A binder for this site on actin-related protein 2/3 complex subunit 5, from Basidiomycota, had to cover a mostly helical surface where oily and charged side chains lie close together. Burying the oily ones releases ordered water, but covering a charge costs energy unless a partner replaces the water it loses.

The target sequence was: MDNFRKIDIDQYDEDVISNEELVEPYPKSPEQALSDAKAKPTEVRTLIGRGDIAGALALILTDYPYGPNVVEAKTVTLQSLLEIVNSTKSSDISAAVKAISLDQRDALMKYLYKGLELGGEGEGINCAVLLGWHERLTEVAGTGCIVRAMSDRRTV

The starting design, a 94-residue minibinder, was: SAKEYIKRLKKVLKKIIKAAEKGNYEKAKKYADERLEIMKEARENGEDIEEVHELIAEDTLEAFKKIKKNGFKKKDEYILIALAKAIVYLLKNQ

Modelled complex:
Amino acid sequence: MDNFRKIDIDQYDEDVISNEELVEPYPKSPEQALSDAKAKPTEVRTLIGRGDIAGALALILTDYPYGPNVVEAKTVTLQSLLEIVNSTKSSDISAAVKAISLDQRDALMKYLYKGLELGGEGEGINCAVLLGWHERLTEVAGTGCIVRAMSDRRTV
Amino acid sequence: SAKEYIKRLKKVLKKIIKAAEKGNYEKAKKYADERLEIMKEARENGEDIEEVHELIAEDTLEAFKKIKKNGFKKKDEYILIALAKAIVYLLKNQ
Repeated sequence: MDNFRKIDIDQYDEDVISNEELVEPYPKSPEQALSDAKAKPTEVRTLIGRGDIAGALALILTDYPYGPNVVEAKTVTLQSLLEIVNSTKSSDISAAVKAISLDQRDALMKYLYKGLELGGEGEGINCAVLLGWHERLTEVAGTGCIVRAMSDRRTV
Repeated sequence: SAKEYIKRLKKVLKKIIKAAEKGNYEKAKKYADERLEIMKEARENGEDIEEVHELIAEDTLEAFKKIKKNGFKKKDEYILIALAKAIVYLLKNQ
């Protein structure tokens, strides 16, 4: 399935796509997605050590795994994302968010909500840090970022 | 109507916050579950529209700002989790 498209029903029934087909699947196999996700942590730590937080975020937020079929890759990617946000000084957050793309800001918002959801049961999750990131991201990207993250079926 | 669901969502959010501020986390969790059931009901009745989504985002932002302004405390974690669950529910069910 190459592209998702919703067709107006006033033409043909054969153009109607079922709800299960409305979400474009992640284009890599679970094994390839996991391999790609596992290849990033060393580079993430290097970028953090150089103070290049925007570079670390861009690495993780480009082609991130999504959907129900790549659970292990999503777990590894979330762990890398949390390492970045936990390692960033509060004073550096706004600059990092401003330096990533609009699509990456929306992806970051999804991860922030995922981390907050897990905070009561997850080790290594700091809700106060996540709240600080949420505040700075919303200041830069606006509340439209939250609405787009809520509407994005690419679940992280 | 969407306005009826919006009114109910606002009311239960206030209950979540009050319960958490009083340290009644079991009741805060119960109200958070109730809030999710209201959202599910709105979706099932075709009233889970963009206006409802905007309310949820705005209420979440306002609550987060208040917690940050007052200084984050451990008990605020229950409020943050409850609010984030609403957003994650919408992510999973869009």

The binder's third and fourth helices lay across the target's Y113, L116, L131, I146 and M150, with the target's K110, K114, E117 and E135 nearby. All structures were computed, and calculation rather than experiment decided whether binding rose, fell or held steady. Every substitution below was made in the binder.

Trial 1 made K92E in the fourth helix, where the lysine had formed a salt bridge with the target's E117. Predicted affinity was much higher, and the variant became the running best. The glutamate paired with the target's K114 instead, while the binder's A57 took over from H53 against M150 and its L61 left T138. With both charges on offer, this position seemed better placed to reach the positive one.

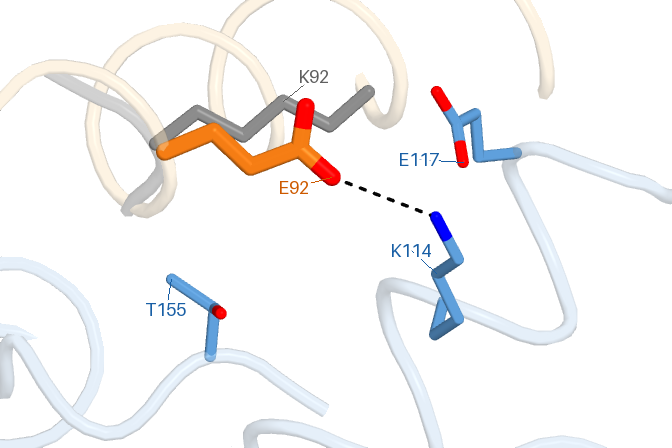
K92E with target residues K114 and E117, showing the old side chain in gray, the new in orange and the target's residues in blue. Throughout, dashed lines are the polar contacts of just the one model drawn; only those that persist from model to model count as bonds in the text.

Trial 2 combined L80N/I81Q/E92H, all in the fourth helix. L80 had rested on the target's L116, C127 and L131, I81 had touched G119, and E92 had paired with K114. The variant scored far below the running best, with no reliable predicted pose. Making two oily side chains polar and removing the negative charge could each have hurt, and their effects could not be separated.

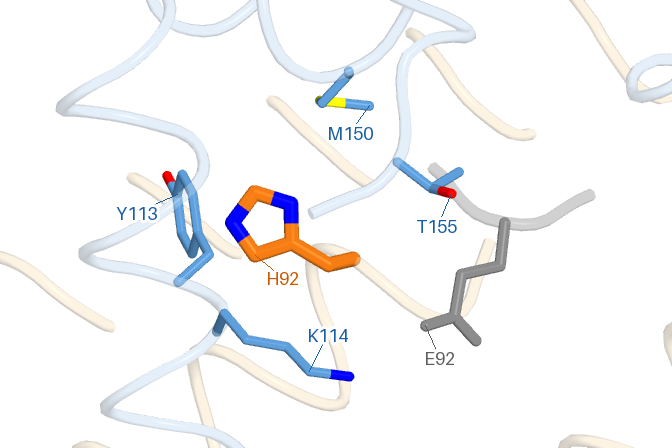
E92H, superimposed on the earlier pose, with target residues Y113, K114 and M150.

In trial 3, F64Y/K68Q/F72Q altered the third helix and the following loop. F64 had nestled among the target's Y113, L116, L131 and H134, K68 had lain on L131 and bridged to E135, and F72 had covered C127 and A128. This design was expected to be a much weaker binder, and its placement was uncertain. A buried hydroxyl, a lost ion pair and a missing ring were all possible causes.

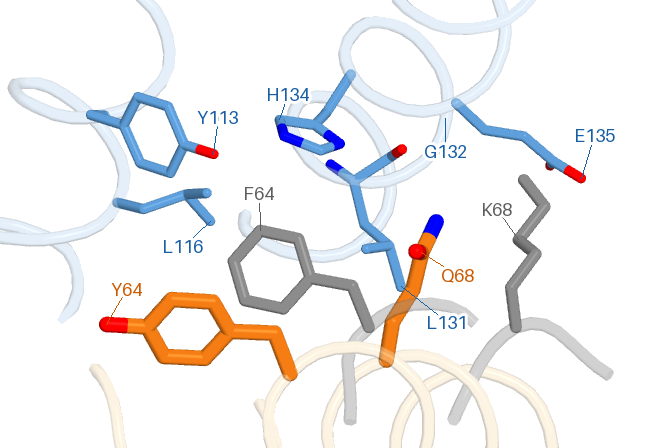
F64Y and K68Q, superimposed on the earlier pose, with target residues Y113, L116, L131, H134 and E135.

Trial 4 introduced H53F in the third helix, where the histidine only grazed the target's M150. Predicted affinity fell sharply. The phenylalanine did settle on M150 and S151, but the binder's A57 shifted from M150 to I146, and its R43 came close to the target's R153. Repulsion between those arginines may have outweighed the added packing.

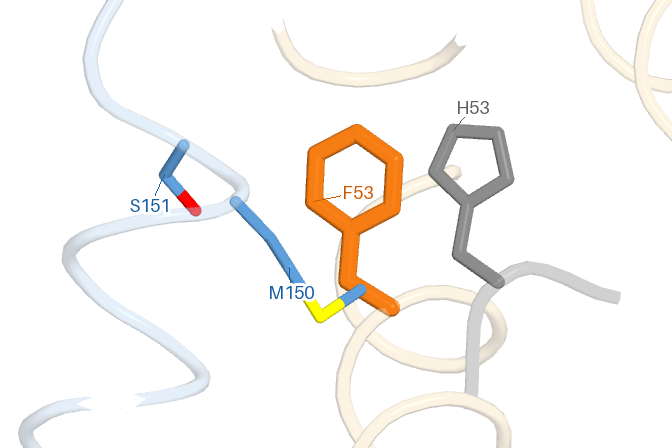
H53F with target residues M150 and S151.

K68L came alone in trial 5, replacing the lysine that contacted the target's L131 and E135. It scored far below the running best, and no dependable complex emerged. Leucine could supply hydrocarbon for L131 but no charge for E135, so the lost salt bridge was a plausible cause.

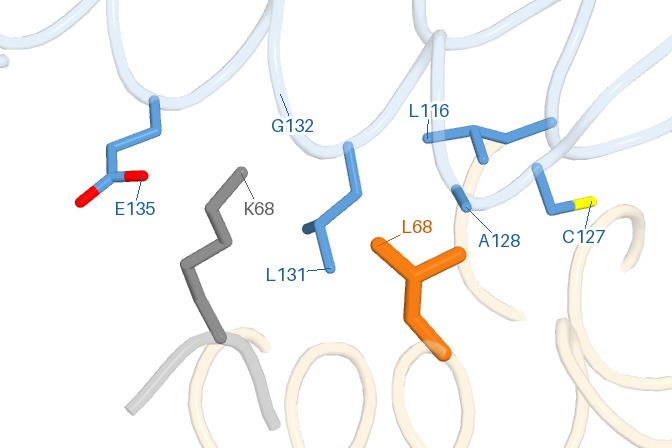
K68L, superimposed on the earlier pose, with target residues L131 and E135.

Trial 6 brought together L61I/K68R/E92V. L61, in the third helix, had touched the target's T143 and I146, while K68 and E92 had bridged to E135 and K114. Predicted affinity was much lower, and the binder's position was unresolved. Arginine preserved the charge at 68, but valine removed it at 92, and both isoleucine and valine branch near the backbone, which helices tolerate less well. No single substitution could be blamed.

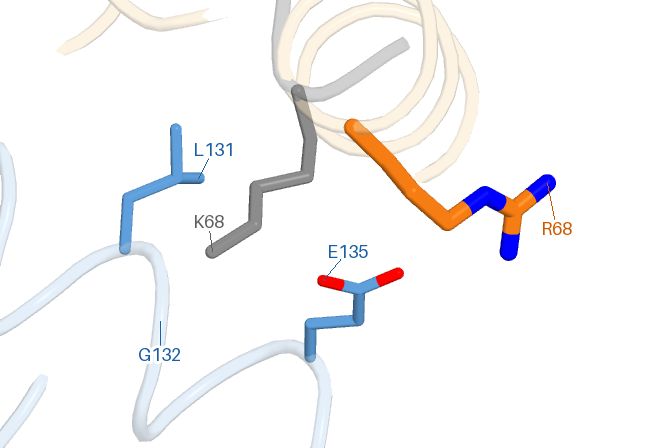
K68R, superimposed on the earlier pose, with target residues L131 and E135.

Trial 7 made V88G, removing a fourth-helix side chain that lay against the target's Y113 and E117. The result was expected to be a far weaker binder and had no trustworthy pose. Glycine probably left a gap over the tyrosine ring, and its flexibility may also have loosened the helix.

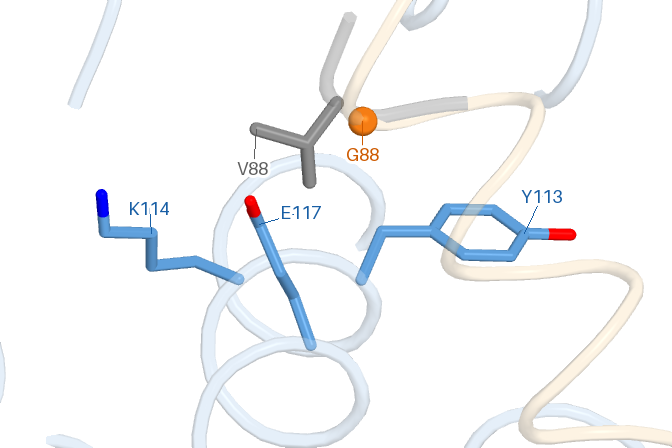
V88G with target residues Y113, K114 and E117.

One helical turn earlier, trial 8 introduced A84E where the alanine fitted against the target's L116 and E117. The variant scored far below the running best and could not be placed with confidence. A long acidic side chain would probably have been crowded here, and repelled by E117 as well.

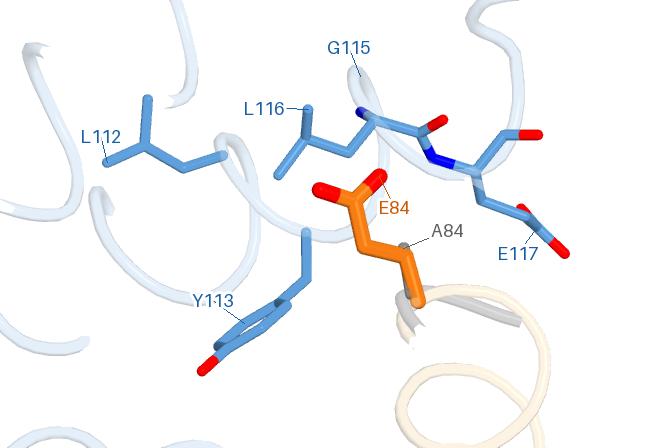
A84E, superimposed on the earlier pose, with target residues Y113, L116 and E117.

Trial 9 returned to the valine on the target's Y113 and E117 with V88T. Predicted affinity dropped steeply, leaving no reliable pose. Threonine has nearly the shape of valine, with a hydroxyl in place of one methyl. Together with the glycine result, this suggested that the position needed nonpolar bulk, and that shape alone was insufficient.

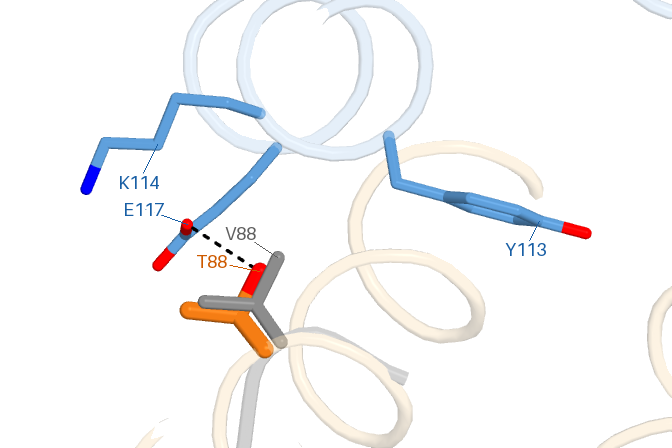
V88T with target residues Y113, K114 and E117.

Trial 10 combined K68L/E77K/L91M. K68 had contacted the target's L131 and E135, while in the fourth helix E77 had touched C127 and L91 had lain on K110 and M150. The design was expected to be a much weaker binder, and its docking was uncertain. Since K68L alone had produced a similar outcome, little could be learned about the other two substitutions.

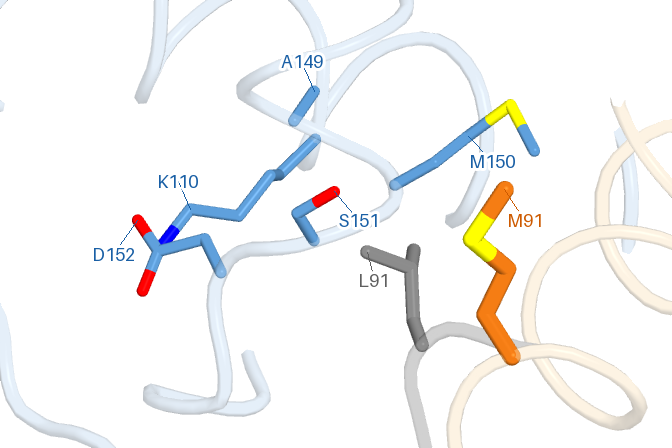
L91M, superimposed on the earlier pose, with target residues K110, A149 and M150.

In trial 11, F72L replaced the loop phenylalanine covering the target's C127 and A128. It scored far below the running best, again without a convincing pose. Leucine is also hydrophobic, so the reach or flat face of the ring probably mattered.

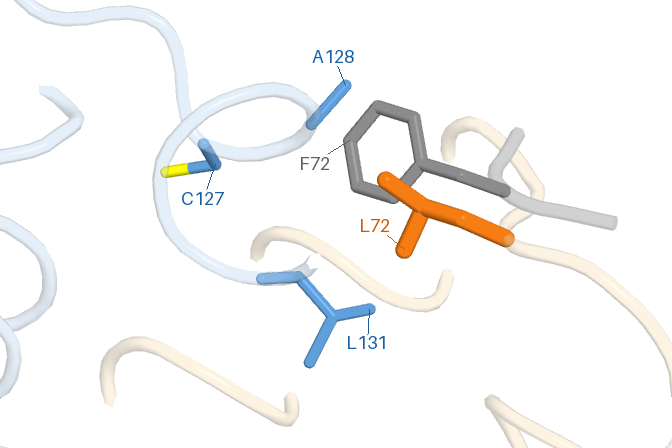
F72L with target residues C127, A128 and L131.

Trial 12 made T60S in the third helix, where the threonine just brushed the target's Y113. Predicted affinity was lower. The serine formed a hydrogen bond to Y113, but the binder's K68 lost contact with L131 and its L80 with L116. A new hydrogen bond often only replaces one made with water, and this one apparently did not repay the lost packing.

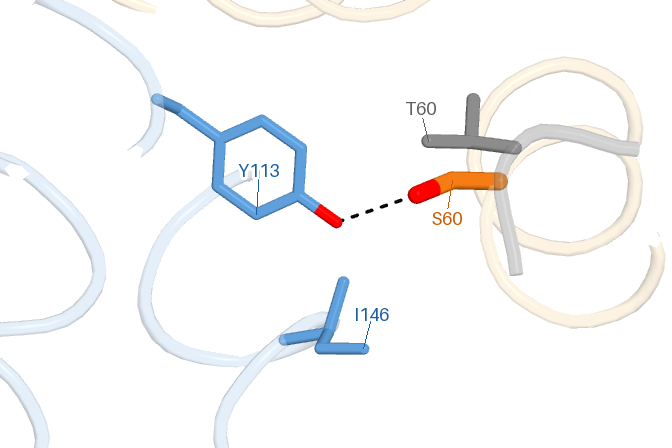
T60S with target residues Y113 and I146.

Trial 13 used E77D to shorten the glutamate resting on the target's C127. The variant was expected to be a far weaker binder, and no pose could be trusted. The charge was unchanged, so the shorter reach of aspartate or its poorer fit to a helix may have been responsible.

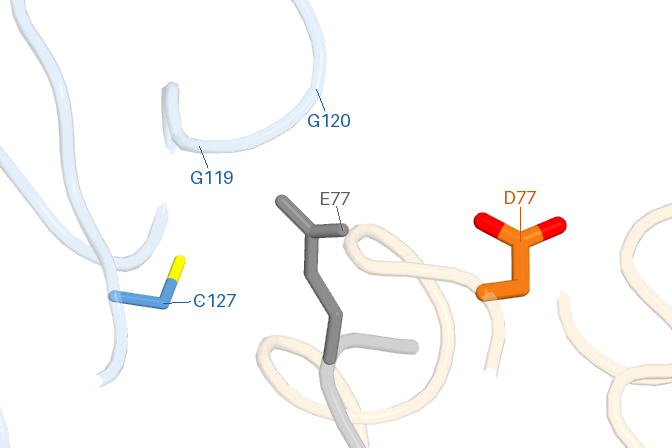
E77D, superimposed on the earlier pose, with target residues G119, G120 and C127.

Trial 14 combined L13G/E47A/Q94N. Neither L13, in the first helix, nor E47, in a loop, had a lasting contact with the target. The terminal Q94 had lain against the target's S151 and R153, hydrogen bonding to the backbone of M150 and through its own backbone to R153. The variant scored far above the running best and replaced it, with all three substitutions carried forward.

G13 and A47 stayed clear of the target, and N94 kept the glutamine's contacts except the hydrogen bond to R153. The binder's H53 and I56 now met M150 and its A57 moved from M150 to I146, while I67 left L131 and A84 left L116. These shifts did not clearly explain the gain, and no substitution could be credited individually.

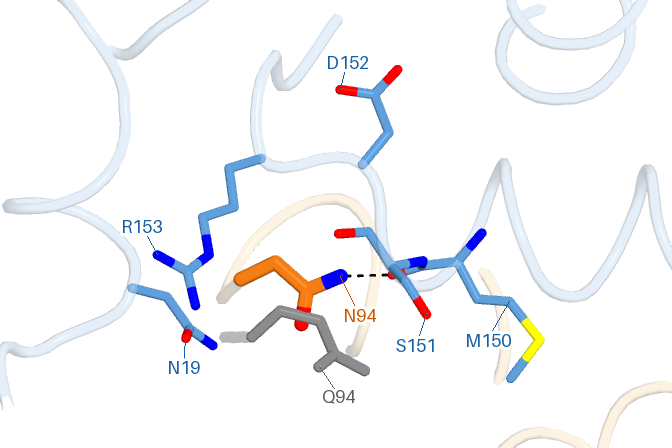
Q94N with target residues M150, S151 and R153.

Trial 15 introduced L80E at the leucine lying on the target's L116, C127 and L131. Predicted affinity was much lower, with no credible placement of the binder. Stripping water from a carboxylate against this largely nonpolar patch would be costly, a reading consistent with the earlier variant that contained L80N.

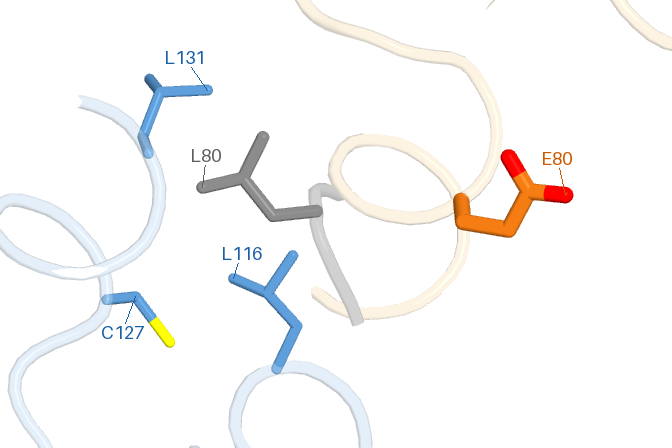
L80E, superimposed on the earlier pose, with target residues L116, C127 and L131.

Trial 16 made L91M alone, at a leucine that now touched the target's K110 and A149. The variant was expected to be a stronger binder and became the running best. Methionine kept the K110 contact and exchanged A149 for M150. The binder's A84 regained L116, while I56 left M150 and F72 left C127. The flexible, unbranched side chain may have fitted better between K110 and M150, a benefit that K68L could have masked in trial 10.

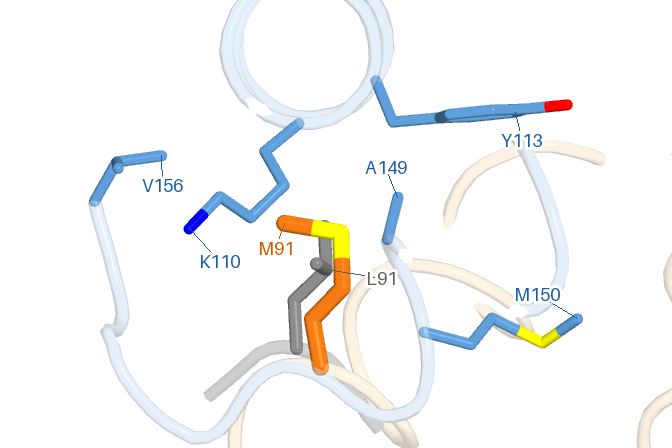
L91M with target residues K110, A149 and M150.

The best design overall carried L13G/E47A/L91M/K92E/Q94N. It had a confidently modelled interface and a predicted affinity far above that of the start.

Its sequence was: SAKEYIKRLKKVGKKIIKAAEKGNYEKAKKYADERLEIMKEARENGADIEEVHELIAEDTLEAFKKIKKNGFKKKDEYILIALAKAIVYLMENN

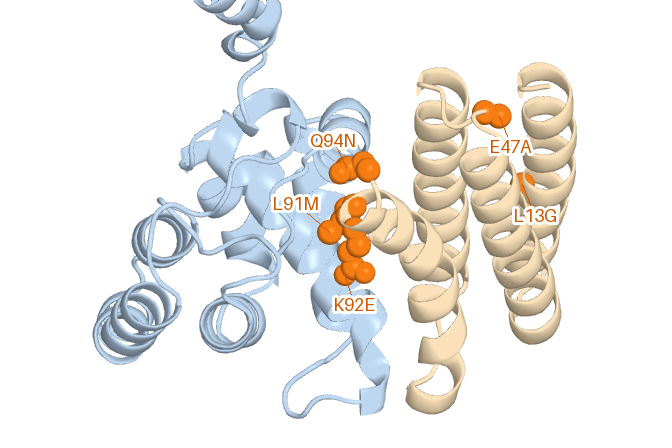
The final complex, with the target in pale blue, the binder in pale orange and side chains that differ from the start as orange spheres.

Overall, the predictions favored a nonpolar center: the binder's F64 and L80 over the target's L116 and L131 patch, a small A84 beside L116, and V88 on Y113. They preferred an aromatic ring at binder position 72 near the target's A128, and methionine at 91 against K110 and M150. Around that center they favored glutamate at 92 for the target's K114, lysine at 68 for E135, and the full length of glutamate at 77 for C127. The preference for F64 was less certain, as was that for N94, since each was changed only alongside other residues.

The predictions argued against acidic residues at binder positions 80 and 84, glycine or threonine at 88, leucine at 68 or 72, and aspartate at 77. They also disfavored phenylalanine at 53 and serine at 60, where a new local contact came with less favorable changes elsewhere in the interface.